# Side-chain substitutions in a minibinder for a ClpP-related protease

A phenylalanine sits on a loop near the start of the target chain, beside a strand, a helix and a glycine-rich turn. Together they form the site considered here, on a ClpP-related head maturation protease from Enterobacteriaceae.

The target sequence is: VLFRSNLHINSPGGDVFEGIAIFNALKTHGASITVYVDGVAASMASVIAMVGNPVIMPENTFMMIHKPFGFTGGDAEDMRTYADLLDKVEAVLLPAYAQKTGKTTDEIAAMLADETWMSGAECLAHGFADQVTPAVKAMACIQS

The 73-residue minibinder starts as: NRPTIIIEPLTPDVDPSELLSPDEVREVLAGYDIHPDDRAAIEIILRALEGSPPKIRIIRDEDGEVEAVIVYI

Computed backbone of the complex, before any changes:
Amino acid sequence: VLFRSNLHINSPGGDVFEGIAIFNALKTHGASITVYVDGVAASMASVIAMVGNPVIMPENTFMMIHKPFGFTGGDAEDMRTYADLLDKVEAVLLPAYAQKTGKTTDEIAAMLADETWMSGAECLAHGFADQVTPAVKAMACIQS
Amino acid sequence: NRPTIIIEPLTPDVDPSELLSPDEVREVLAGYDIHPDDRAAIEIILRALEGSPPKIRIIRDEDGEVEAVIVYI
């Protein structure tokens, strides 16, 4: 392990290739990254979260995983080329989730197809999170 | 100094004038005493974002130290 650091995530997603680049770079260095999901880690943000060992989620936070999607224009060949690209992107993402959860890539692919939303407790149960902390009790505990 | 490294969404509300490129982040952070592990994590992220538009914001605390490095995706 070259270093230890903390990464906080609260994002509905973003550019898929930037997310993949961040995941690969952090994973390649063998870093010990603790990931905190502060609200939501959805779509590409959930992929970045998979670098965490541990991944820590309060009960009242969420993760969402789904298939990559996008828009393109052009003739039929352009459409086919773009569809092939989306399939390749998905194939690259599957191992990130599978390695973290211990699920097979087929199981992960099914979850992506369903657009799976999970609370912190569900993430722990399915292996996407390693620790669940108590829900933040904003109504009861802020500025007491 | 251990700044918080944060991934947040890049939304239209984010002021582009406050965003830094990877090279600009390196120049700013060179003037600070940041824990080597956090420098390493930040540098890895900066390399992953080379060639992207400026997408990183540095937050300073009341003492002028780096409190957070926000990466907008």

All structures and binding effects here are computed predictions, not experimental measurements. Substitutions are always in the binder, and each candidate is built from and compared with the baseline, the best design so far.

Initially, the binder's first strand pairs with target His8 and Asn10, while its second helix stretches from target Phe3 to Glu18.

1. What is the net effect on binding of Arg2→Gln/Ala40→Leu/Leu49→His? A large predicted loss. In the baseline, loop residue Arg2 hydrogen-bonds to the backbone of target Arg4, while Ala40 and Leu49 on the second helix meet target Phe3 and Glu18. The candidate cannot be placed reliably on the target, so the damage cannot be traced to any one substitution.

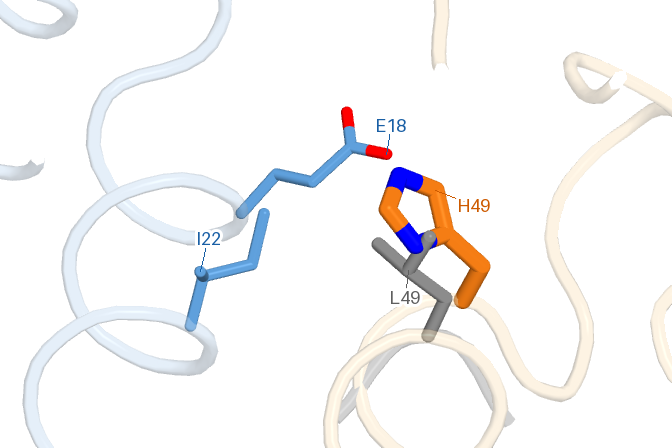
Leu49→His is shown near target Glu18 and Ile22, with the old side chain gray, the new one orange and target residues blue. Dashes in these pictures mark polar contacts in a single prediction; the text goes by what most predictions agree on, which may be fewer bonds.

2. How does predicted affinity change with Ile5→Val/Ile7→Val/Ala48→Met? It falls sharply. Both first-strand isoleucines normally rest against target Leu7, and Ala48 fits against target Ala21 and Ile22. Shortening the strand's side chains while enlarging one on the helix may spoil the fit, but no dependable bound structure emerges to check this.

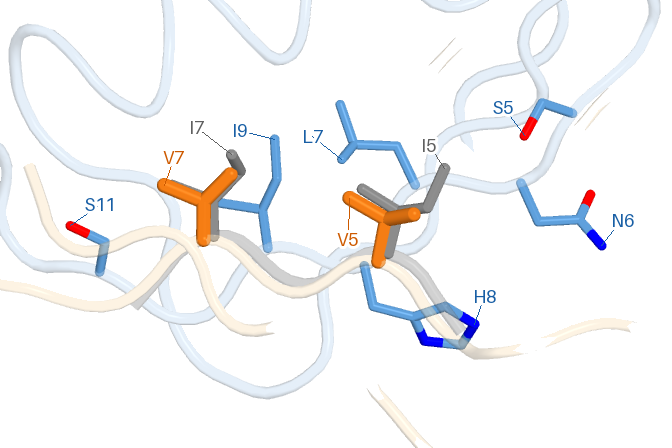
Ile5→Val and Ile7→Val appear beside target Leu7, His8 and Ile9.

3. What is the binding outcome of Asp37→Glu/Asp38→Leu? Badly impaired binding is predicted. On the second helix, Glu37 still meets target Phe3 but loses aspartate's contact with target Arg4, including the hydrogen bond to its backbone. Leu38 cannot replace the hydrogen bond to target Ser5. New contacts along the binder's strand apparently do not compensate.

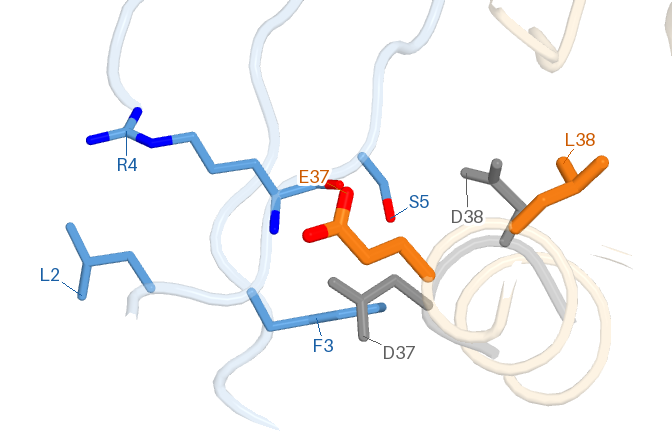
Asp37→Glu/Asp38→Leu is shown with target Phe3, Arg4 and Ser5.

4. Does Arg47→Asp weaken binding? No, it is predicted to strengthen it, and Asp47 joins the baseline. Arg47, on the second helix, only grazes target His29, and aspartate makes no lasting target contact. The charge reversal may matter, but the contacts do not explain the gain.

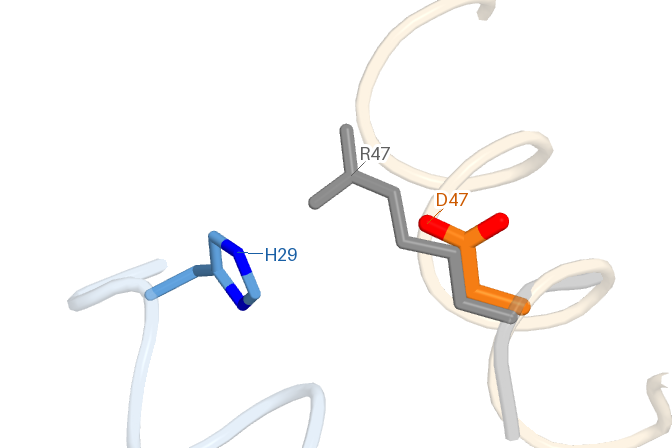
Arg47→Asp is shown with target His29.

5. Would Asp37→Asn hurt how this binder sticks to the target? Yes, it is predicted to hurt badly. Asn37 stays against target Phe3 but lets go of target Arg4, and binder Ile44 loses Phe3. Asparagine keeps aspartate's size and the earlier glutamate keeps its charge, yet neither holds the arginine, suggesting that both properties count.

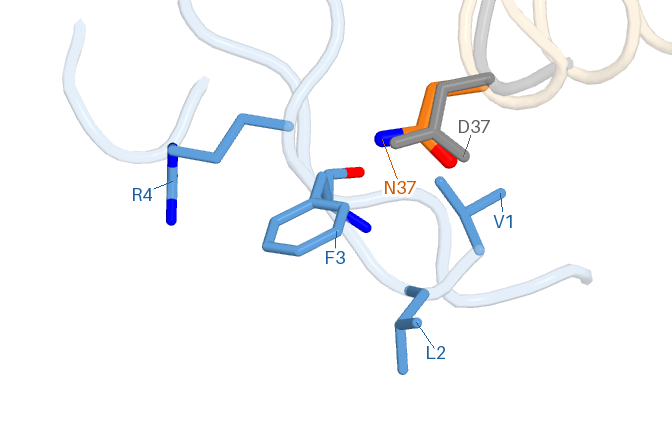
Asp37→Asn appears beside target Phe3 and Arg4.

6. What is the net effect of altering the baseline with Ile5→Tyr/Asp37→Phe/Ala41→Ile? A large loss in modelled binding. Tyr5 adds contact with target Ser5 and backbone pairing with target Asn6, while Ile41, like alanine, only brushes the surface. Phe37 gives up target Arg4, and binder Asp38 loses its hydrogen bond. Disrupting these polar contacts is a plausible cause, though no substitution is isolated.

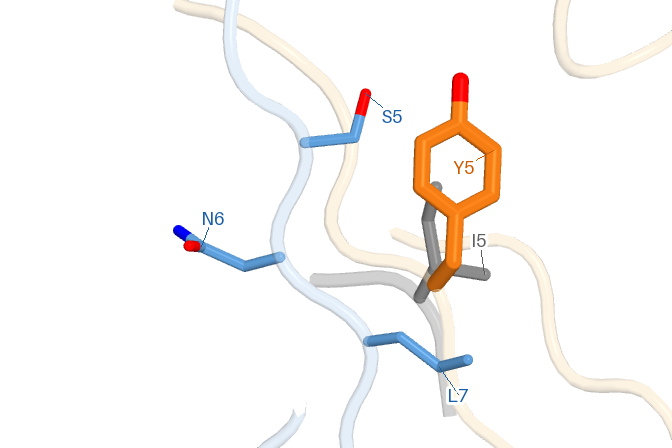
Ile5→Tyr is shown with target Ser5, Asn6 and Leu7.

7. What happens to predicted affinity with Ala41→Gly/Ile73→Val? It drops steeply. Gly41 loses light contacts with target Ser5 and Leu26, and the binder's terminal Val73 no longer reaches target Ser11 or Ile48. Binder Asp38 also loses its hydrogen bond. Smaller side chains probably leave gaps, and glycine may loosen the helix.

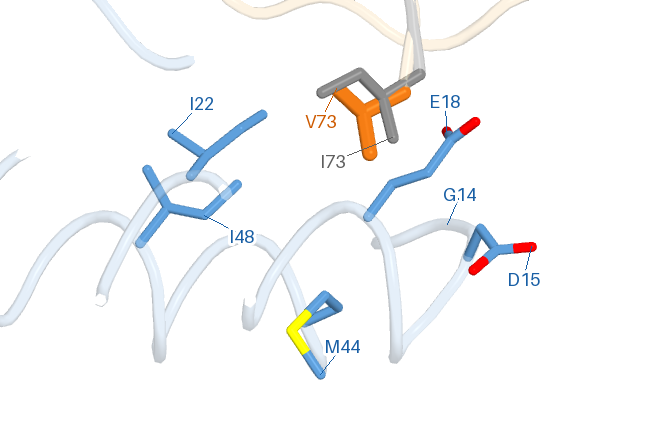
Ile73→Val appears among target Gly14, Glu18, Ile22 and Ile48.

8. How does binding fare with Ile6→His/Ala41→Leu/Ile44→Phe? It is predicted to improve, and all three substitutions carry forward. His6 turns a glancing contact with target His8 into a firm one, and Leu41 does likewise with target Ser5 and Leu26. Phe44 keeps target Phe3, Leu26 and His29 but loses Ala25. Fuller packing may explain the gain, although the credit cannot be divided.

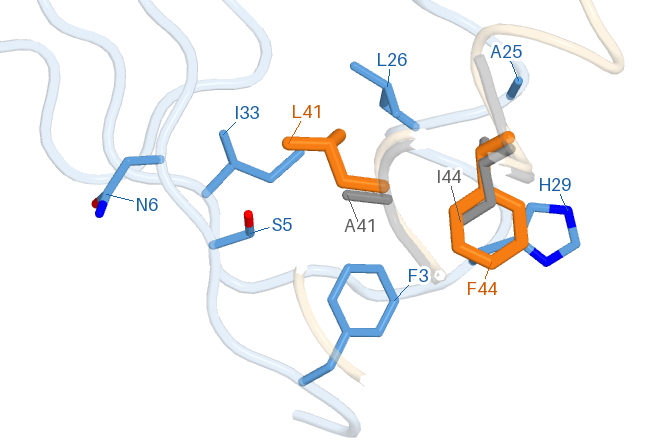
Ala41→Leu and Ile44→Phe are shown with target Phe3, Ser5, Leu26 and His29.

9. Does Asp38→Pro/Ala40→Ser weaken binding? Yes, severely, according to the prediction. Pro38 drops the hydrogen bond to target Ser5, and Ser40 leaves target Phe3. Binder Arg2 and Asp37 also lose their bonds to the backbone of target Arg4, so rigid proline may be distorting this end of the helix.

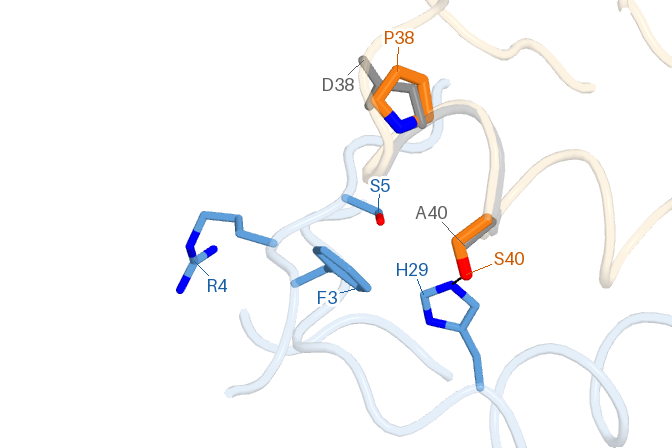
Asp38→Pro/Ala40→Ser appears with target Phe3, Arg4, Ser5 and His29.

10. Would Lys55→Phe hurt the binder's hold? Yes, it is predicted to. Lys55, on the second strand, forms a salt bridge with target Glu18. Uncharged phenylalanine finds no stable contact in its place, which likely accounts for the decline.

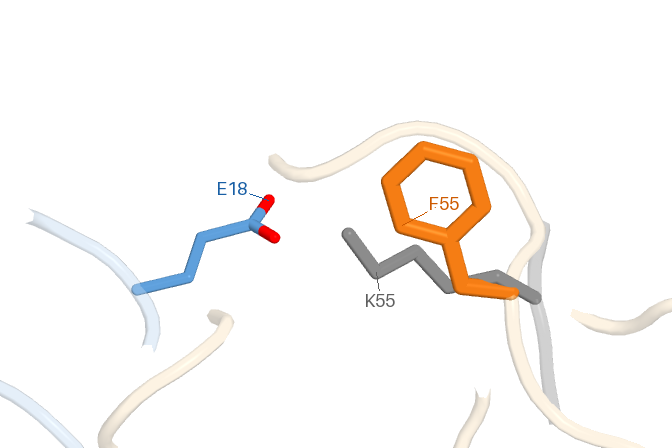
Lys55→Phe is shown with target Glu18.

11. What net effect does Asp38→Tyr/Leu49→Glu have on binding? A large computed loss. Leu49 lies against target Glu18 and Ile22, whereas Glu49 loses the isoleucine and puts a negative charge beside the glutamate. Tyr38 only skims the target, without the hydrogen bond to its Ser5. Repulsion and the missing bond probably both contribute.

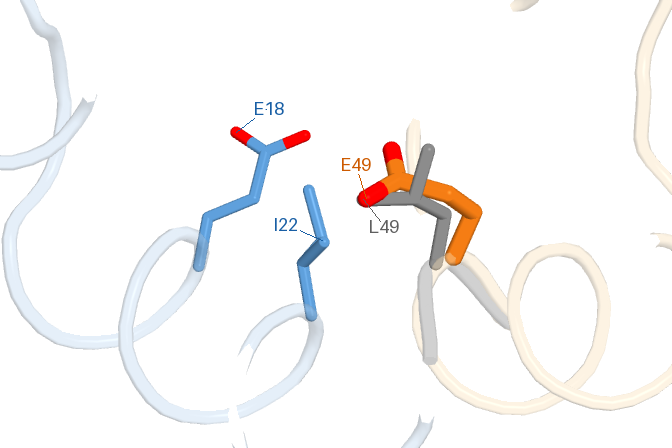
Leu49→Glu appears beside target Glu18 and Ile22.

12. How does predicted affinity respond to Phe44→Leu/Ile73→Phe? It rises, and this becomes the baseline. Leu44 keeps the same partners as phenylalanine. Where Ile73 makes only faint contacts, Phe73 settles against target Gly13, Gly14, Glu18, Gly19, Met44 and Ile48, and its backbone hydrogen-bonds to target Ser11. Glycines leave room for a flat ring to approach closely, a plausible source of the gain, though both substitutions may contribute.

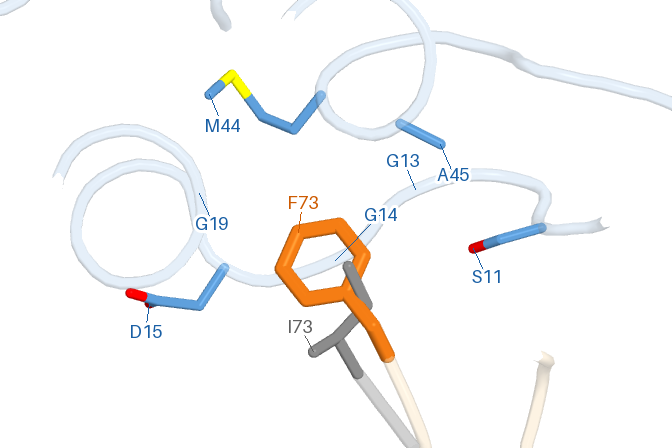
Ile73→Phe is shown with target Ser11, Gly13, Gly14, Gly19 and Met44.

13. What binding outcome follows from Ile7→Trp/Phe73→Tyr? Strongly impaired binding is expected. Trp7 keeps the strand pairing and additionally reaches target Ile22. Tyr73 gains a hydrogen bond to the backbone of target Asp15 but loses target Glu18 and Gly19. The two enlarged side chains may be competing for space.

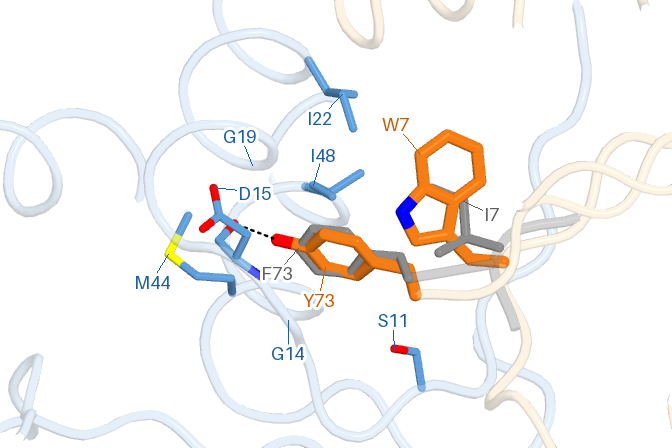
Ile7→Trp/Phe73→Tyr appears among target Asp15, Gly19, Ile22 and Ile48.

14. Does Leu41→Phe weaken binding? Yes, in the model it does. The ring keeps leucine's contacts with target Ser5, Leu26 and Ile33 and adds Leu7, but binder Arg2 and Asp37 lose their hold on target Arg4. The extra bulk may push these neighbours out of position.

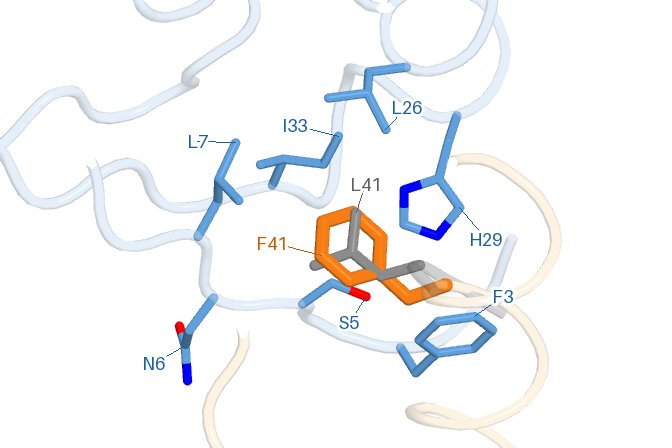
Leu41→Phe is shown with target Ser5, Leu7, Leu26 and Ile33.

15. Would Ile7→Met hurt how the binder sticks? No, the prediction shows no real effect, and the baseline stays. Met7 preserves the backbone pairing and contacts with target Leu7 and Ile48, while losing Ile9. A flexible hydrophobic side chain of similar size seems an adequate replacement.

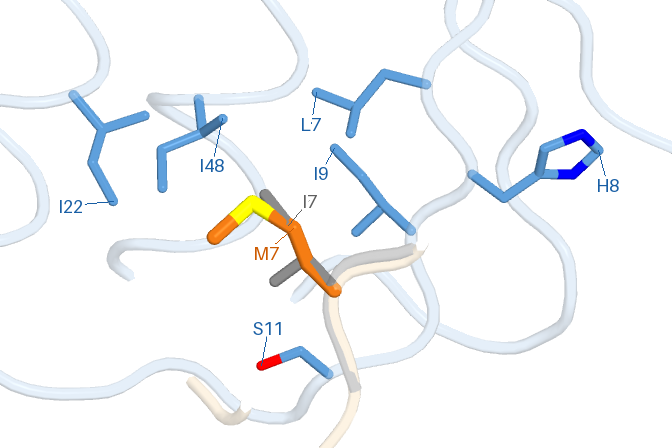
Ile7→Met appears beside target Leu7, Ile9 and Ile48.

16. What is the net effect on binding of His6→Tyr/Ile7→Thr/Lys55→Gly? A heavy predicted loss. Tyr6 still meets target His8. The smaller, polar Thr7 retains backbone pairing but sheds target Leu7, Ile9 and Ile48, and Gly55 removes the salt bridge. Binder Phe73 also loses its hydrogen bond. Strand pairing alone appears insufficient.

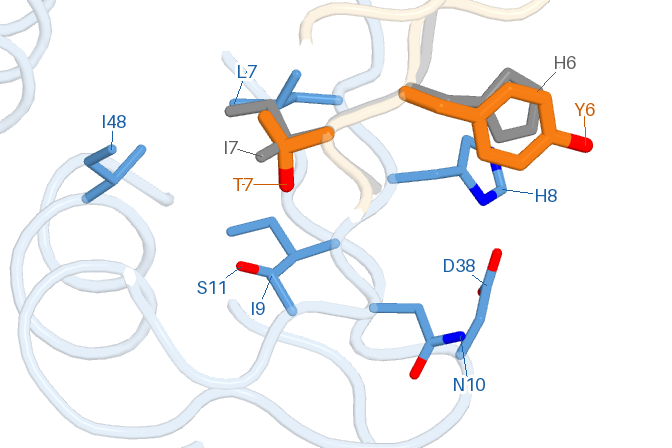
His6→Tyr and Ile7→Thr are shown with target Leu7, His8, Ile9 and Ile48.

17. How does predicted affinity change with Pro9→Ala/Leu44→Ile/Phe73→Leu? It holds about steady, leaving the baseline in place. Loop residue Ala9 still touches target Pro12, and Ile44 adds target Ala25. Leu73 trades the ring's broad contacts for target Ile22. The contacts do not explain why this costs so little.

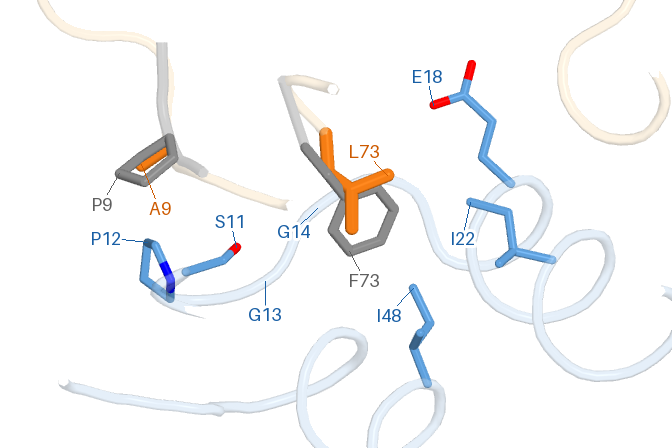
Pro9→Ala and Phe73→Leu appear with target Pro12, Gly13, Gly14 and Ile22.

18. What is the binding outcome of Phe73→Tyr alone? Predicted binding is essentially unchanged, so Phe73 stays. Tyrosine keeps the ring's contacts and adds hydrogen bonds to the backbone of target Asp15 and Gly19, while the binder's first strand loses some packing. This suggests that Trp7, alone or combined with tyrosine, is the problem in candidate 13.

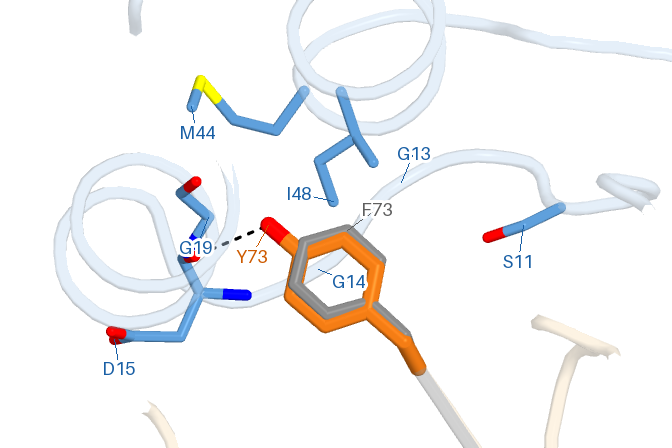
Phe73→Tyr is shown with target Gly14, Asp15, Gly19 and Met44.

19. Does His6→Ile/Pro9→Ala/Leu44→Ile weaken binding? No, modelled binding looks unaffected, and the baseline is retained. Ile6 keeps contact with target His8, Ala9 adds backbone pairing with target Asn10, and Ile44 picks up target Ala25. These gains may be offset as binder Ile5 and Ile7 lose target Leu7 and Ile9, respectively.

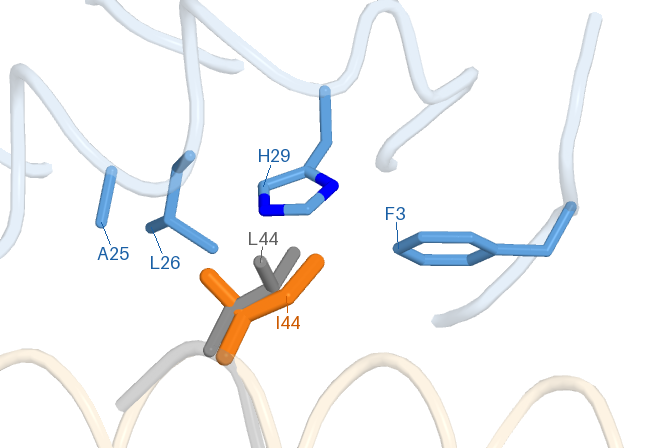
Leu44→Ile appears among target Phe3, Ala25, Leu26 and His29.

The best design overall is candidate 12, which differs from the start by Ile6→His/Ala41→Leu/Ile44→Leu/Arg47→Asp/Ile73→Phe. It is predicted to bind far better than the starting design, with a confidently modelled interface.

Its sequence is: NRPTIHIEPLTPDVDPSELLSPDEVREVLAGYDIHPDDRALIELILDALEGSPPKIRIIRDEDGEVEAVIVYF

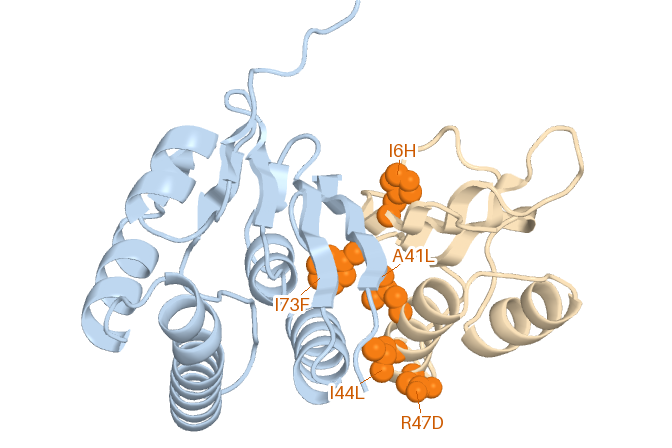
The whole complex shows the target in pale blue and the binder in pale orange, with side chains that differ from the start as orange spheres.

For this target, the predictions favor a binder strand that pairs with target His8 and Asn10 and carries medium-sized hydrophobic side chains: isoleucine at position 5, and isoleucine or methionine at 7. On the binder's second helix, they favor leucine at 41 against target Leu26 and Ile33, a hydrophobic residue at 44 near target Phe3, and leucine at 49. Phenylalanine or tyrosine at binder position 73 covers the glycine-rich patch, although leucine is tolerated in one combination.

The favored polar contacts join binder Arg2 and Asp37 to target Arg4, binder Asp38 to target Ser5, and binder Lys55 to target Glu18. Aspartate is also preferred over arginine at binder position 47, for unclear reasons. The predictions argue against replacing Asp37, removing the charge at 55 or enlarging 41 to phenylalanine. Combined substitutions also caution against replacing Asp38, placing valine, threonine or tryptophan at 7, and putting a negative charge beside target Glu18.